# Mutating a nanobody against a PASTA domain protein

The target is a PASTA domain-containing protein from Nocardiaceae, possibly just one domain: MAGVVVAGAVSFGAAGVAQAGELIRVPNVTGMSVFGATERLSEAGFDNVIASSPDATGLVAGTTPRAGTLADEDTTVILLVPSD

The starting binder is a 121-residue nanobody: QVQLQESGGGLVQAGGSLRLSCAASGRTSSIFAMGWFRQAPGTEREFVAAIQTRTGRAYYADSVKGRFTISIDKAKNTVYLQMNSLKPEDTAVYYCAAAVRRGGIYYFSYWGQGTQVTVSS

A model of the two together, with the target as the first chain:
């Protein structure tokens, strides 16, 4: 029982005990398709992704949060896709 | 399938507050998230805030964090954007948008007509 509640030691298989959440740098996905950008973000740890336009033929012009931003892994990343 | 109606825009002095509303109707059970975008003359449309309808988790653009609060009334299928500490640079047409899933990906597919917010200095 070693009082061994080192929270950091169990933060990742035990949902809800993660300390402060890991901050992950948003990758740059500019110029990718919506599908490619979504996969790249998932590989980085961002699984909540929404495209700003229903036209899947557009290329990503940017993201919110911006590329390089440190954000929690459960952050929703908006893919900014020009609609015109 | 989904119709969105914004309200609450208007003219307000810098430092003031406004609350925008967006009521969704139609096939609202298909909506994953609702949110707000804005567009000022001569600029690209930009993301402001969004909320996931099932969880209530909210997300904000950096430019509005701490000043704007998005919330949802699930019984009314209505989202609200409380805008405090308004600045002239918040002047824009504000659009409500609803995201649905298509082909395994979420898209903001439905849009309101927009409501003008003007912040005078």
């Amino acid at each position: 029982m070693a009082g061994v509640v080192v929270a950091g030691a169990v933060s990742f298989g035990a949902a809800g005990v993660a300390q402060a959440g890991e901050l992950i740098r948003v990758p740059n996905v500019t110029g990718m398709s919506v599908f490619g950008a979504t996969e790249r973000l998932s590989e980085a740890g961002f699984d909540n992704v929404i495209a700003s336009s229903p036209d899947a033929t557009g290329l990503v012009a940017g993201t919110t949060p911006r590329a390089g931003t440190l954000a929690d892994e459960d952050t929703t990343v908006i893919l900014l896709v020009p609609s015109d | 399938q989904v119709q969105l109606q914004e309200s609450g825009g208007g003219l307000v002095q810098a430092g003031g507050s406004l609350r925008l509303s967006c009521a969704a109707s139609g096939r609202t059970s298909s909506i994953f998230a609702m949110g707000w975008f804005r567009q000022a003359p001569g600029t690209e449309r930009e993301f402001v805030a969004a909320i996931q309808t099932r969880t209530g988790r909210a997300y904000y653009a950096d430019s509005v964090k701490g000043r704007f609060t998005i919330s949802i009334d699930k019984a009314k299928n209505t989202v609200y954007l409380q805008m405090n500490s308004l600045k002239p640079e918040d002047t824009a047409v504000y659009y409500c948008a609803a995201a649905v899933r298509r082909g395994g990906i979420y898209y903001f597919s439905y849009w309101g007509q927009g409501t003008q917010v003007t912040v005078s200095s």

Numbering is sequential along each chain, with no antibody scheme. The nanobody's CDR3 loop pairs backbone to backbone with target Ala51, on a strand that also presents Ile50. CDR2 reaches target Asp74, Thr75 and Thr76, while framework phenylalanines cover target Ser52, Thr64 and Ile78.

Every structure here is computed, and every verdict on binding comes from prediction rather than measurement. Mutations are always in the binder, and each mutant is compared with the template, the best design so far.

## Tyr107→Asn

Tyr107 in CDR3 rests against target Val34, Ala51 and Pro54. The mutation leaves the nanobody a weaker predicted binder. Asn keeps Ala51 and hydrogen-bonds to the target's Ser53 backbone, which apparently cannot replace the ring's nonpolar contact.

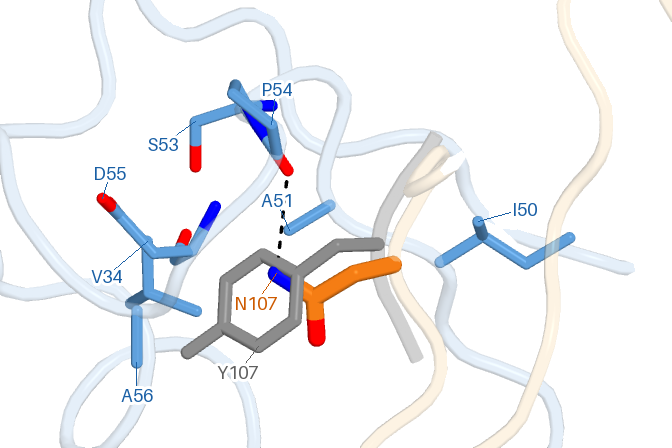
Tyr107→Asn near target Val34, Ala51 and Pro54, with the old side chain gray, the new one orange and target residues blue. Here and below, any dashes link polar atoms that lie close in one sampled model; the text follows the consensus of the predictions, so the two can differ.

## Tyr106→Trp

Tyr106 contacts target Ile50 and shares backbone hydrogen bonding with Ala51. Think of this mutation as a large downgrade to predicted binding. No reliable docking emerges; the double ring may be too bulky beside the paired strand.

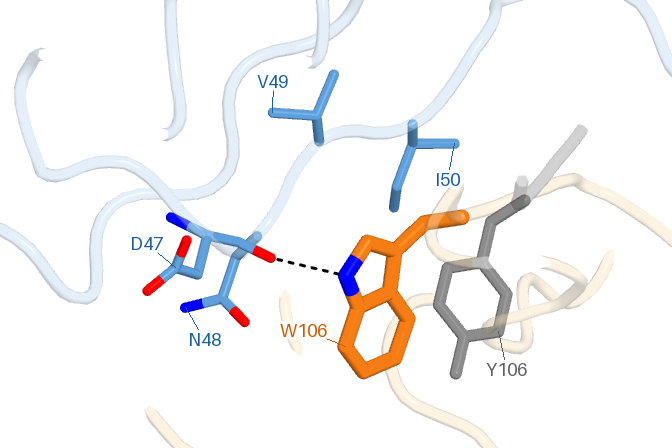
Tyr106→Trp beside target Asn48, Val49 and Ile50.

## Phe32→Met, Tyr107→Asn and Phe108→Tyr

Phe32 in CDR1 touches target Ile50, and Tyr107 spans Val34, Ala51 and Pro54. Phe108 covers target Ile50 and Ser52 while pairing with Ala51's backbone. The flag here is a possible large affinity loss, as modelled. The complex becomes uncertain, and although Asn107 already hurts alone, the blame cannot be divided.

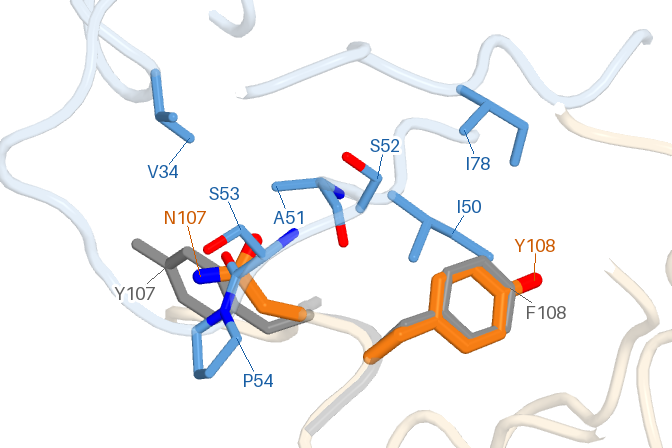
Phe108→Tyr and Tyr107→Asn, laid onto the template's pose near target Ile50, Ala51 and Pro54.

## Ala33→Ile, Tyr106→Phe and Phe108→Leu

Ala33 grazes target Ile50, which both rings contact. These mutations leave a much weaker predicted binder, with no dependable placement. All three new residues are hydrophobic, so shape may matter as much as greasiness.

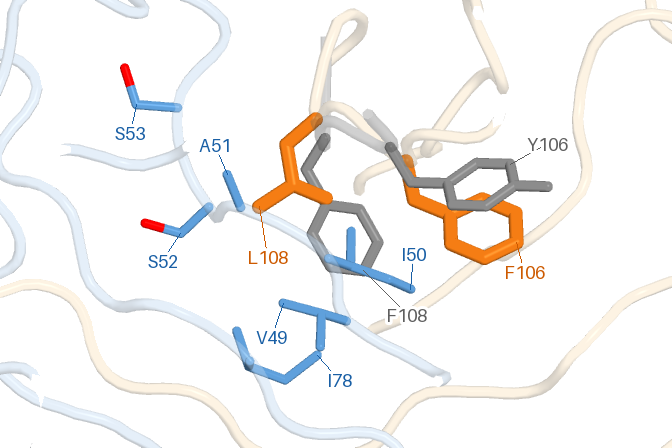
Phe108→Leu and Tyr106→Phe, overlaid on the template's pose beside target Ile50 and Ala51.

## Arg57→Thr, Ile105→Val and Phe108→Thr

Arg57 forms a salt bridge with target Asp74, Ile105 touches target Val34 and Phe35, and Phe108 sits on the strand. Think of the set as a major downgrade to computed binding. Docking is unresolved, plausibly because a charge pair and nonpolar bulk disappear together.

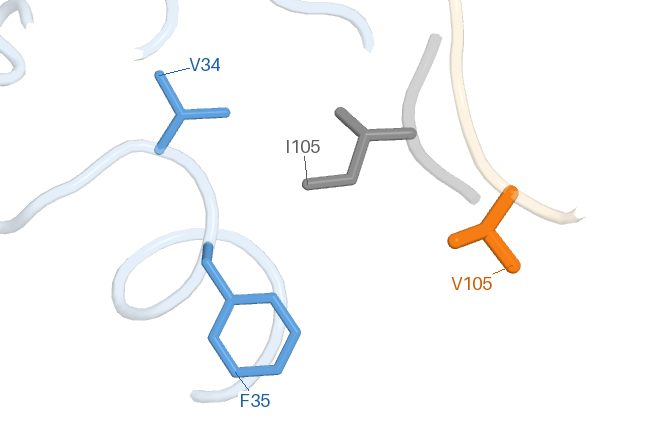
Ile105→Val, placed on the template's pose near target Val34 and Phe35.

## Phe32→Leu and Gln52→Asn

Phe32 leans on target Ile50, while Gln52 in CDR2 has no consistent partner. This pair is flagged for a possible loss of predicted affinity. The pose is unreliable, so neither smaller side chain can be singled out.

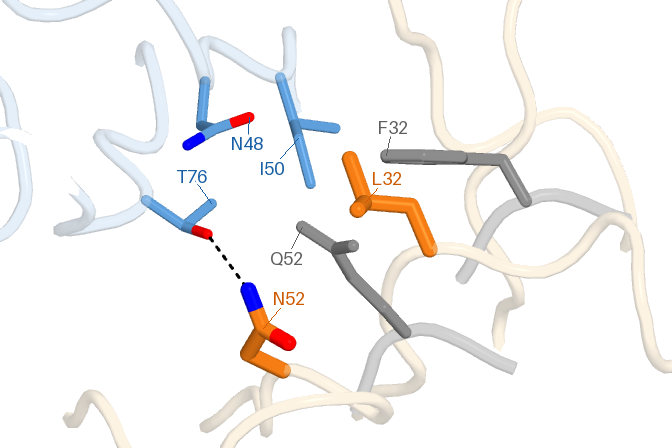
Phe32→Leu and Gln52→Asn near target Asn48, Ile50 and Thr76.

## Tyr59→His and Ala99→Ile

Tyr59 lies against target Thr75 and Thr76, hydrogen-bonding to the latter; Ala99 touches target Ile50. The mutations leave a far weaker binder in the prediction, with no clear docking. His may fall short of the threonines, or Ile may crowd the strand.

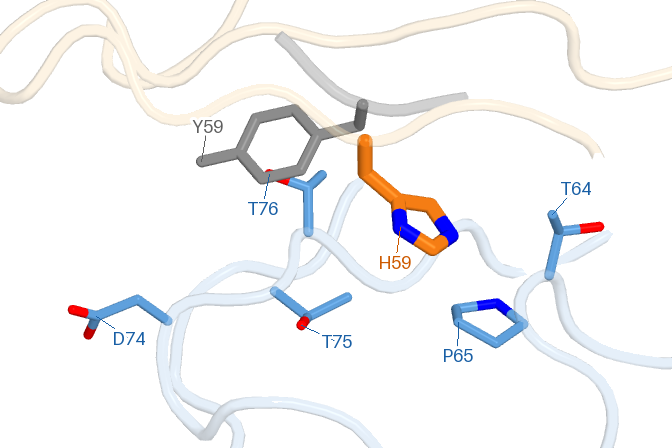
Tyr59→His beside target Thr75 and Thr76.

## Phe32→Trp

Here Phe32, a neighbor of target Ile50, changes alone. Think of it as a downgrade to predicted binding. Trp only brushes target Asn48 and Ile50, suggesting that the larger ring seats less well.

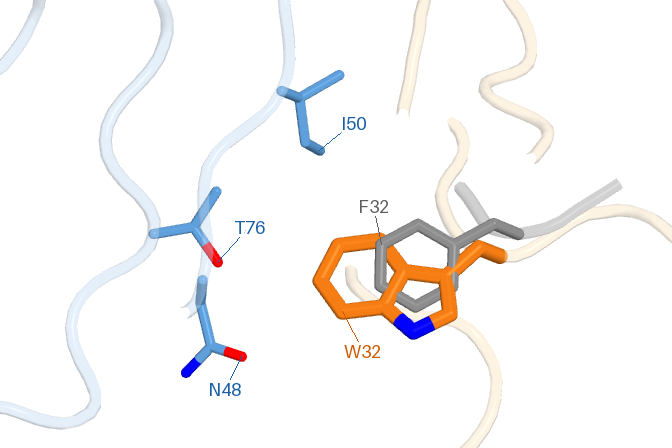
Phe32→Trp near target Asn48 and Ile50.

## Ser109→Gly

Ser109 makes only glancing contact with target Pro54. The prediction flags a possible affinity loss, and the docking is uncertain. So slight a contact hardly explains this; glycine may loosen CDR3.

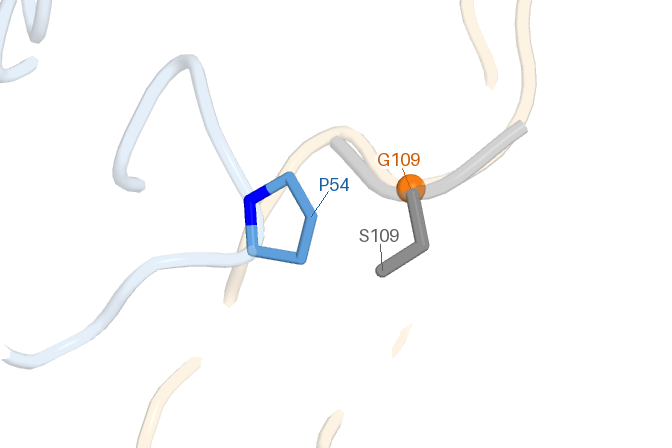
Ser109→Gly near target Pro54.

## Gln52→Glu

Gln52 has no steady contact with the target. Its mutation leaves a much stronger predicted binder, which becomes the template. Glu52 hydrogen-bonds to target Thr76, and a carboxylate's strength as an acceptor is a likely reason.

Nearby, binder Tyr59 bonds to the Thr76 backbone, and binder Phe32 reaches target Asn48. Binder Arg57 moves its salt bridge from target Asp74 to Asp72 and bonds to Thr75.

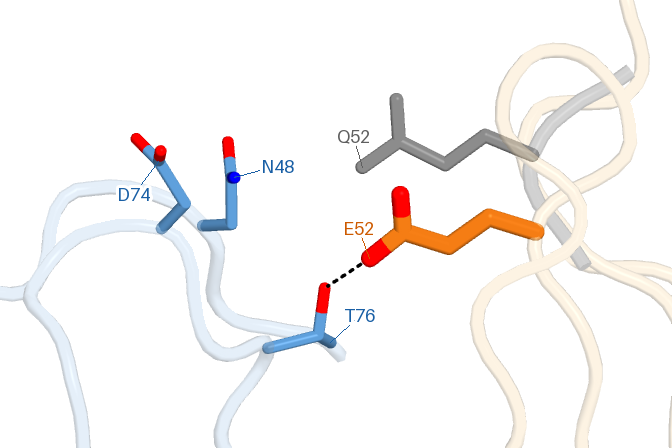
Gln52→Glu near target Asp74 and Thr76.

## Ala50→Val, Arg57→His and Ala99→Met

Binder Ala50 skims target Ile78, Arg57 engages target Asp72, Asp74 and Thr75, and Ala99 meets target Ile50. Think of these as a steep downgrade to predicted binding. No trustworthy pose remains. His is short and mostly uncharged, and either enlarged alanine could cause crowding.

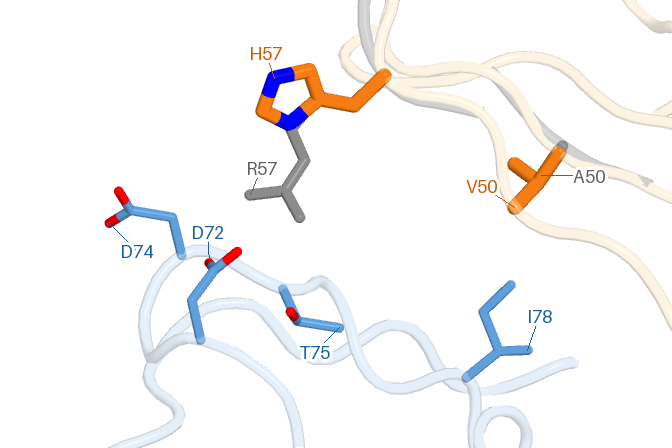
Arg57→His and Ala50→Val, laid onto the template's pose near target Asp72, Asp74 and Ile78.

## Ser29→Asp and Tyr106→Met

Ser29 in CDR1 has no regular partner; Tyr106 lies along target Ile50 and Ala51. The flag is a possible gain in predicted affinity, and both mutations enter the template. Met106 preserves those contacts and adds target Val49, while binder Arg101 bonds to target Asn48. Flexible Met may fit where Trp does not, but Asp29, though it finds no partner, could share the credit.

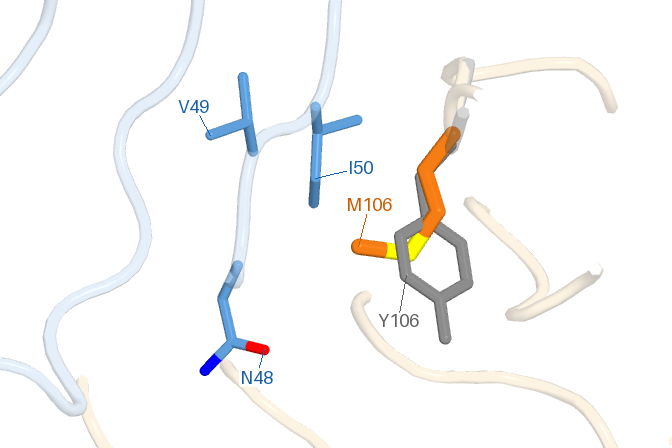
Tyr106→Met beside target Val49 and Ile50.

## Gly56→Val, Gly104→Arg and Met106→Tyr

Neither glycine holds the target, while Met106 touches target Val49, Ile50 and Ala51. The mutations leave a stronger predicted binder, and all three are carried forward.

Arg104 reaches the target's helix, lying against Thr38 and hydrogen-bonding to Ser42. The restored Tyr106 pairs with the backbones of target Val49 and Ala51, and binder Ile105 shifts from target Val34 and Phe35 to Thr38 and Val49. Val56 makes no lasting contact, and Arg101's bond is lost. The helix contact is an appealing explanation, but no mutant isolates it.

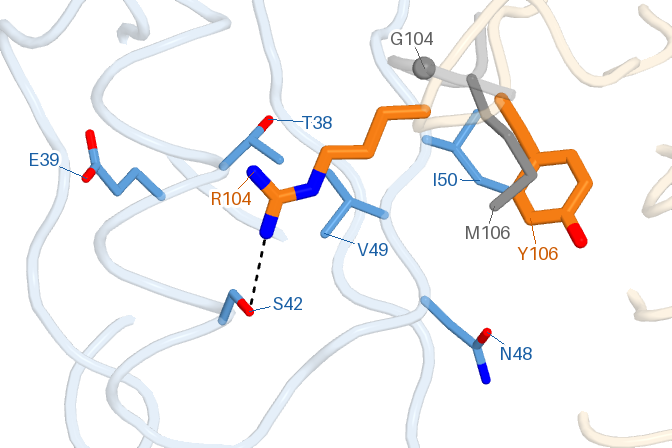
Met106→Tyr and Gly104→Arg near target Thr38, Ser42, Val49 and Ile50.

## Ala99→Trp and Arg104→His

Ala99 sits against target Ile50, and Arg104 against target Thr38 and Ser42. Think of this pair as a severe downgrade to modelled binding, with no convincing complex. Like Ile and Met before it, Trp may overfill position 99, though each comes with other mutations.

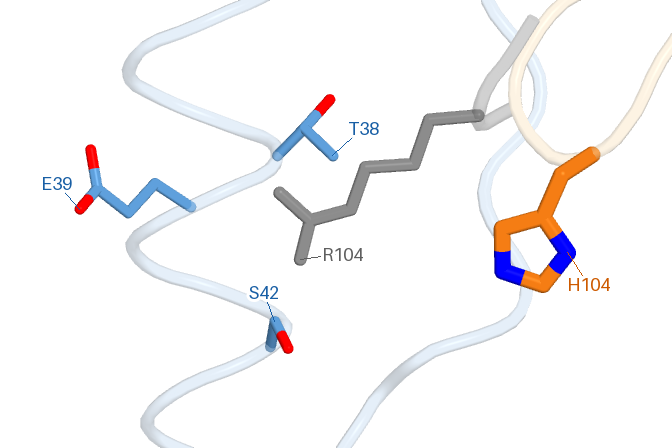
Arg104→His, overlaid on the template's pose near target Thr38 and Ser42.

## Thr53→Val, Arg54→Glu and Thr55→Ser

None of these CDR2 residues consistently touches the target. They are flagged as a possible no-op for predicted affinity, and the template stays. The replacements find no partners either, which probably explains why even a charge reversal is tolerated.

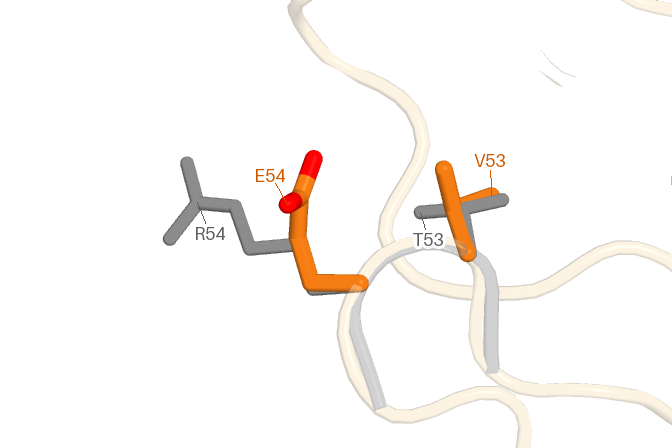
Thr53→Val and Arg54→Glu, with no target residue close enough to draw.

## Tyr59→Gly

Tyr59 now covers target Thr76 and Ile78 and hydrogen-bonds to the Thr76 backbone. Removing its side chain leaves a far weaker predicted binder. Gly makes no stable contact, and distant Arg104 also releases the target's helix, suggesting that the tyrosine steadies the whole interface.

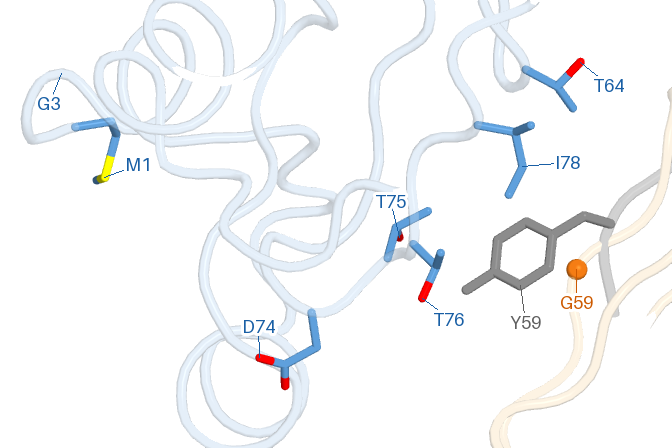
Tyr59→Gly near target Thr76 and Ile78.

## Phe32→Leu, Arg57→Tyr and Phe108→Leu

Phe32 contacts target Asn48 and Ile50, Arg57 target Asp72 and Asp74, and Phe108 target Ile50 through Ser52. Think of the trio as a large downgrade to expected binding. The placement is doubtful, perhaps because two rings and a salt bridge go at once.

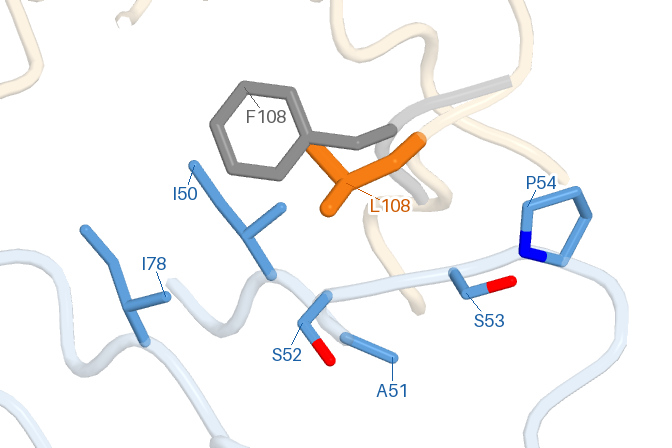
Phe108→Leu, placed on the template's pose beside target Ile50, Ala51 and Ser52.

## Arg57→Asn and Tyr59→Ile

Arg57 meets target Asp72 and Asp74, and Tyr59 meets target Thr76 and Ile78. The flag is a possible loss of computed affinity. Asn57 merely grazes Asp74, Ile59 keeps contact with Thr76 without the hydrogen bond, and Arg104 again leaves the helix. The drop is milder than with Gly59, perhaps because Ile retains some packing.

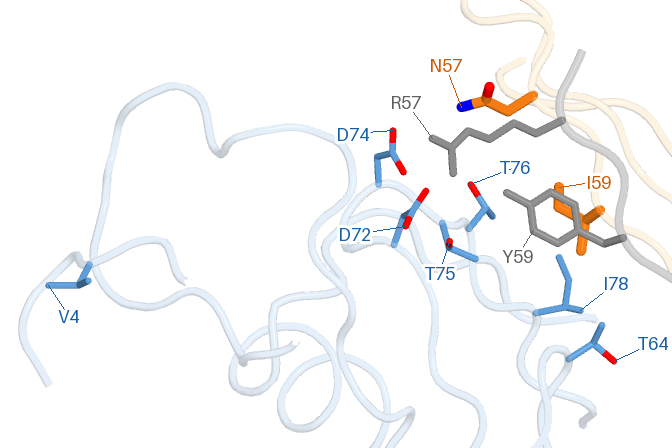
Tyr59→Ile and Arg57→Asn near target Asp72, Asp74, Thr76 and Ile78.

## The best design

The final template carries Ser29→Asp, Gln52→Glu, Gly56→Val and Gly104→Arg. It is predicted to bind far better than the start, with a confidently modelled interface.

Its sequence is: QVQLQESGGGLVQAGGSLRLSCAASGRTDSIFAMGWFRQAPGTEREFVAAIETRTVRAYYADSVKGRFTISIDKAKNTVYLQMNSLKPEDTAVYYCAAAVRRGRIYYFSYWGQGTQVTVSS

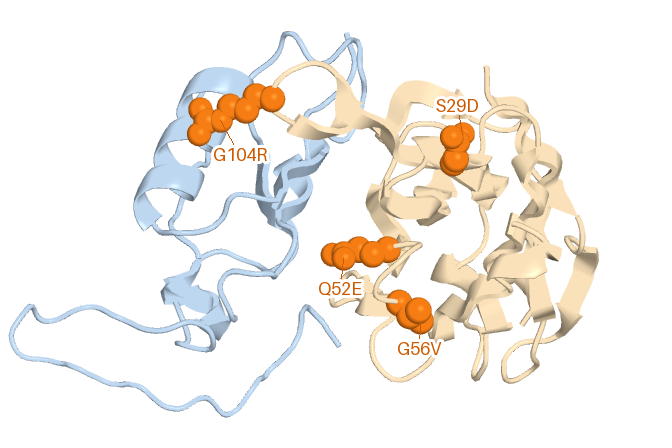
The final complex, with the target pale blue, the binder pale orange and side chains that differ from the start as orange spheres.

## What this target wants

The predictions favor a CDR3 paired backbone to backbone with target Val49 and Ala51. Binder Phe32, Phe108, a small Ala99 and Tyr or Met at 106 surround target Ile50, while Tyr107 covers target Pro54.

Around target Thr76, they favor a hydrogen-bond acceptor, Glu52, and a ring that also hydrogen-bonds, Tyr59; both have support from single mutations. A long, positive Arg57 suits target Asp72 and Asp74, and Arg104 suits target Thr38 and Ser42, though neither is tested alone. The framework, never mutated, sets Phe47 against target Ile78 and Asp62 against target Arg66.

The predictions disfavor Trp at binder positions 32 or 106, Asn at 107, and Gly at 59 or 109. Every mutant that enlarges Ala99 or replaces Arg57 or Phe108 also fares worse, always alongside other mutations. Binder positions 53 to 55 appear freer to vary.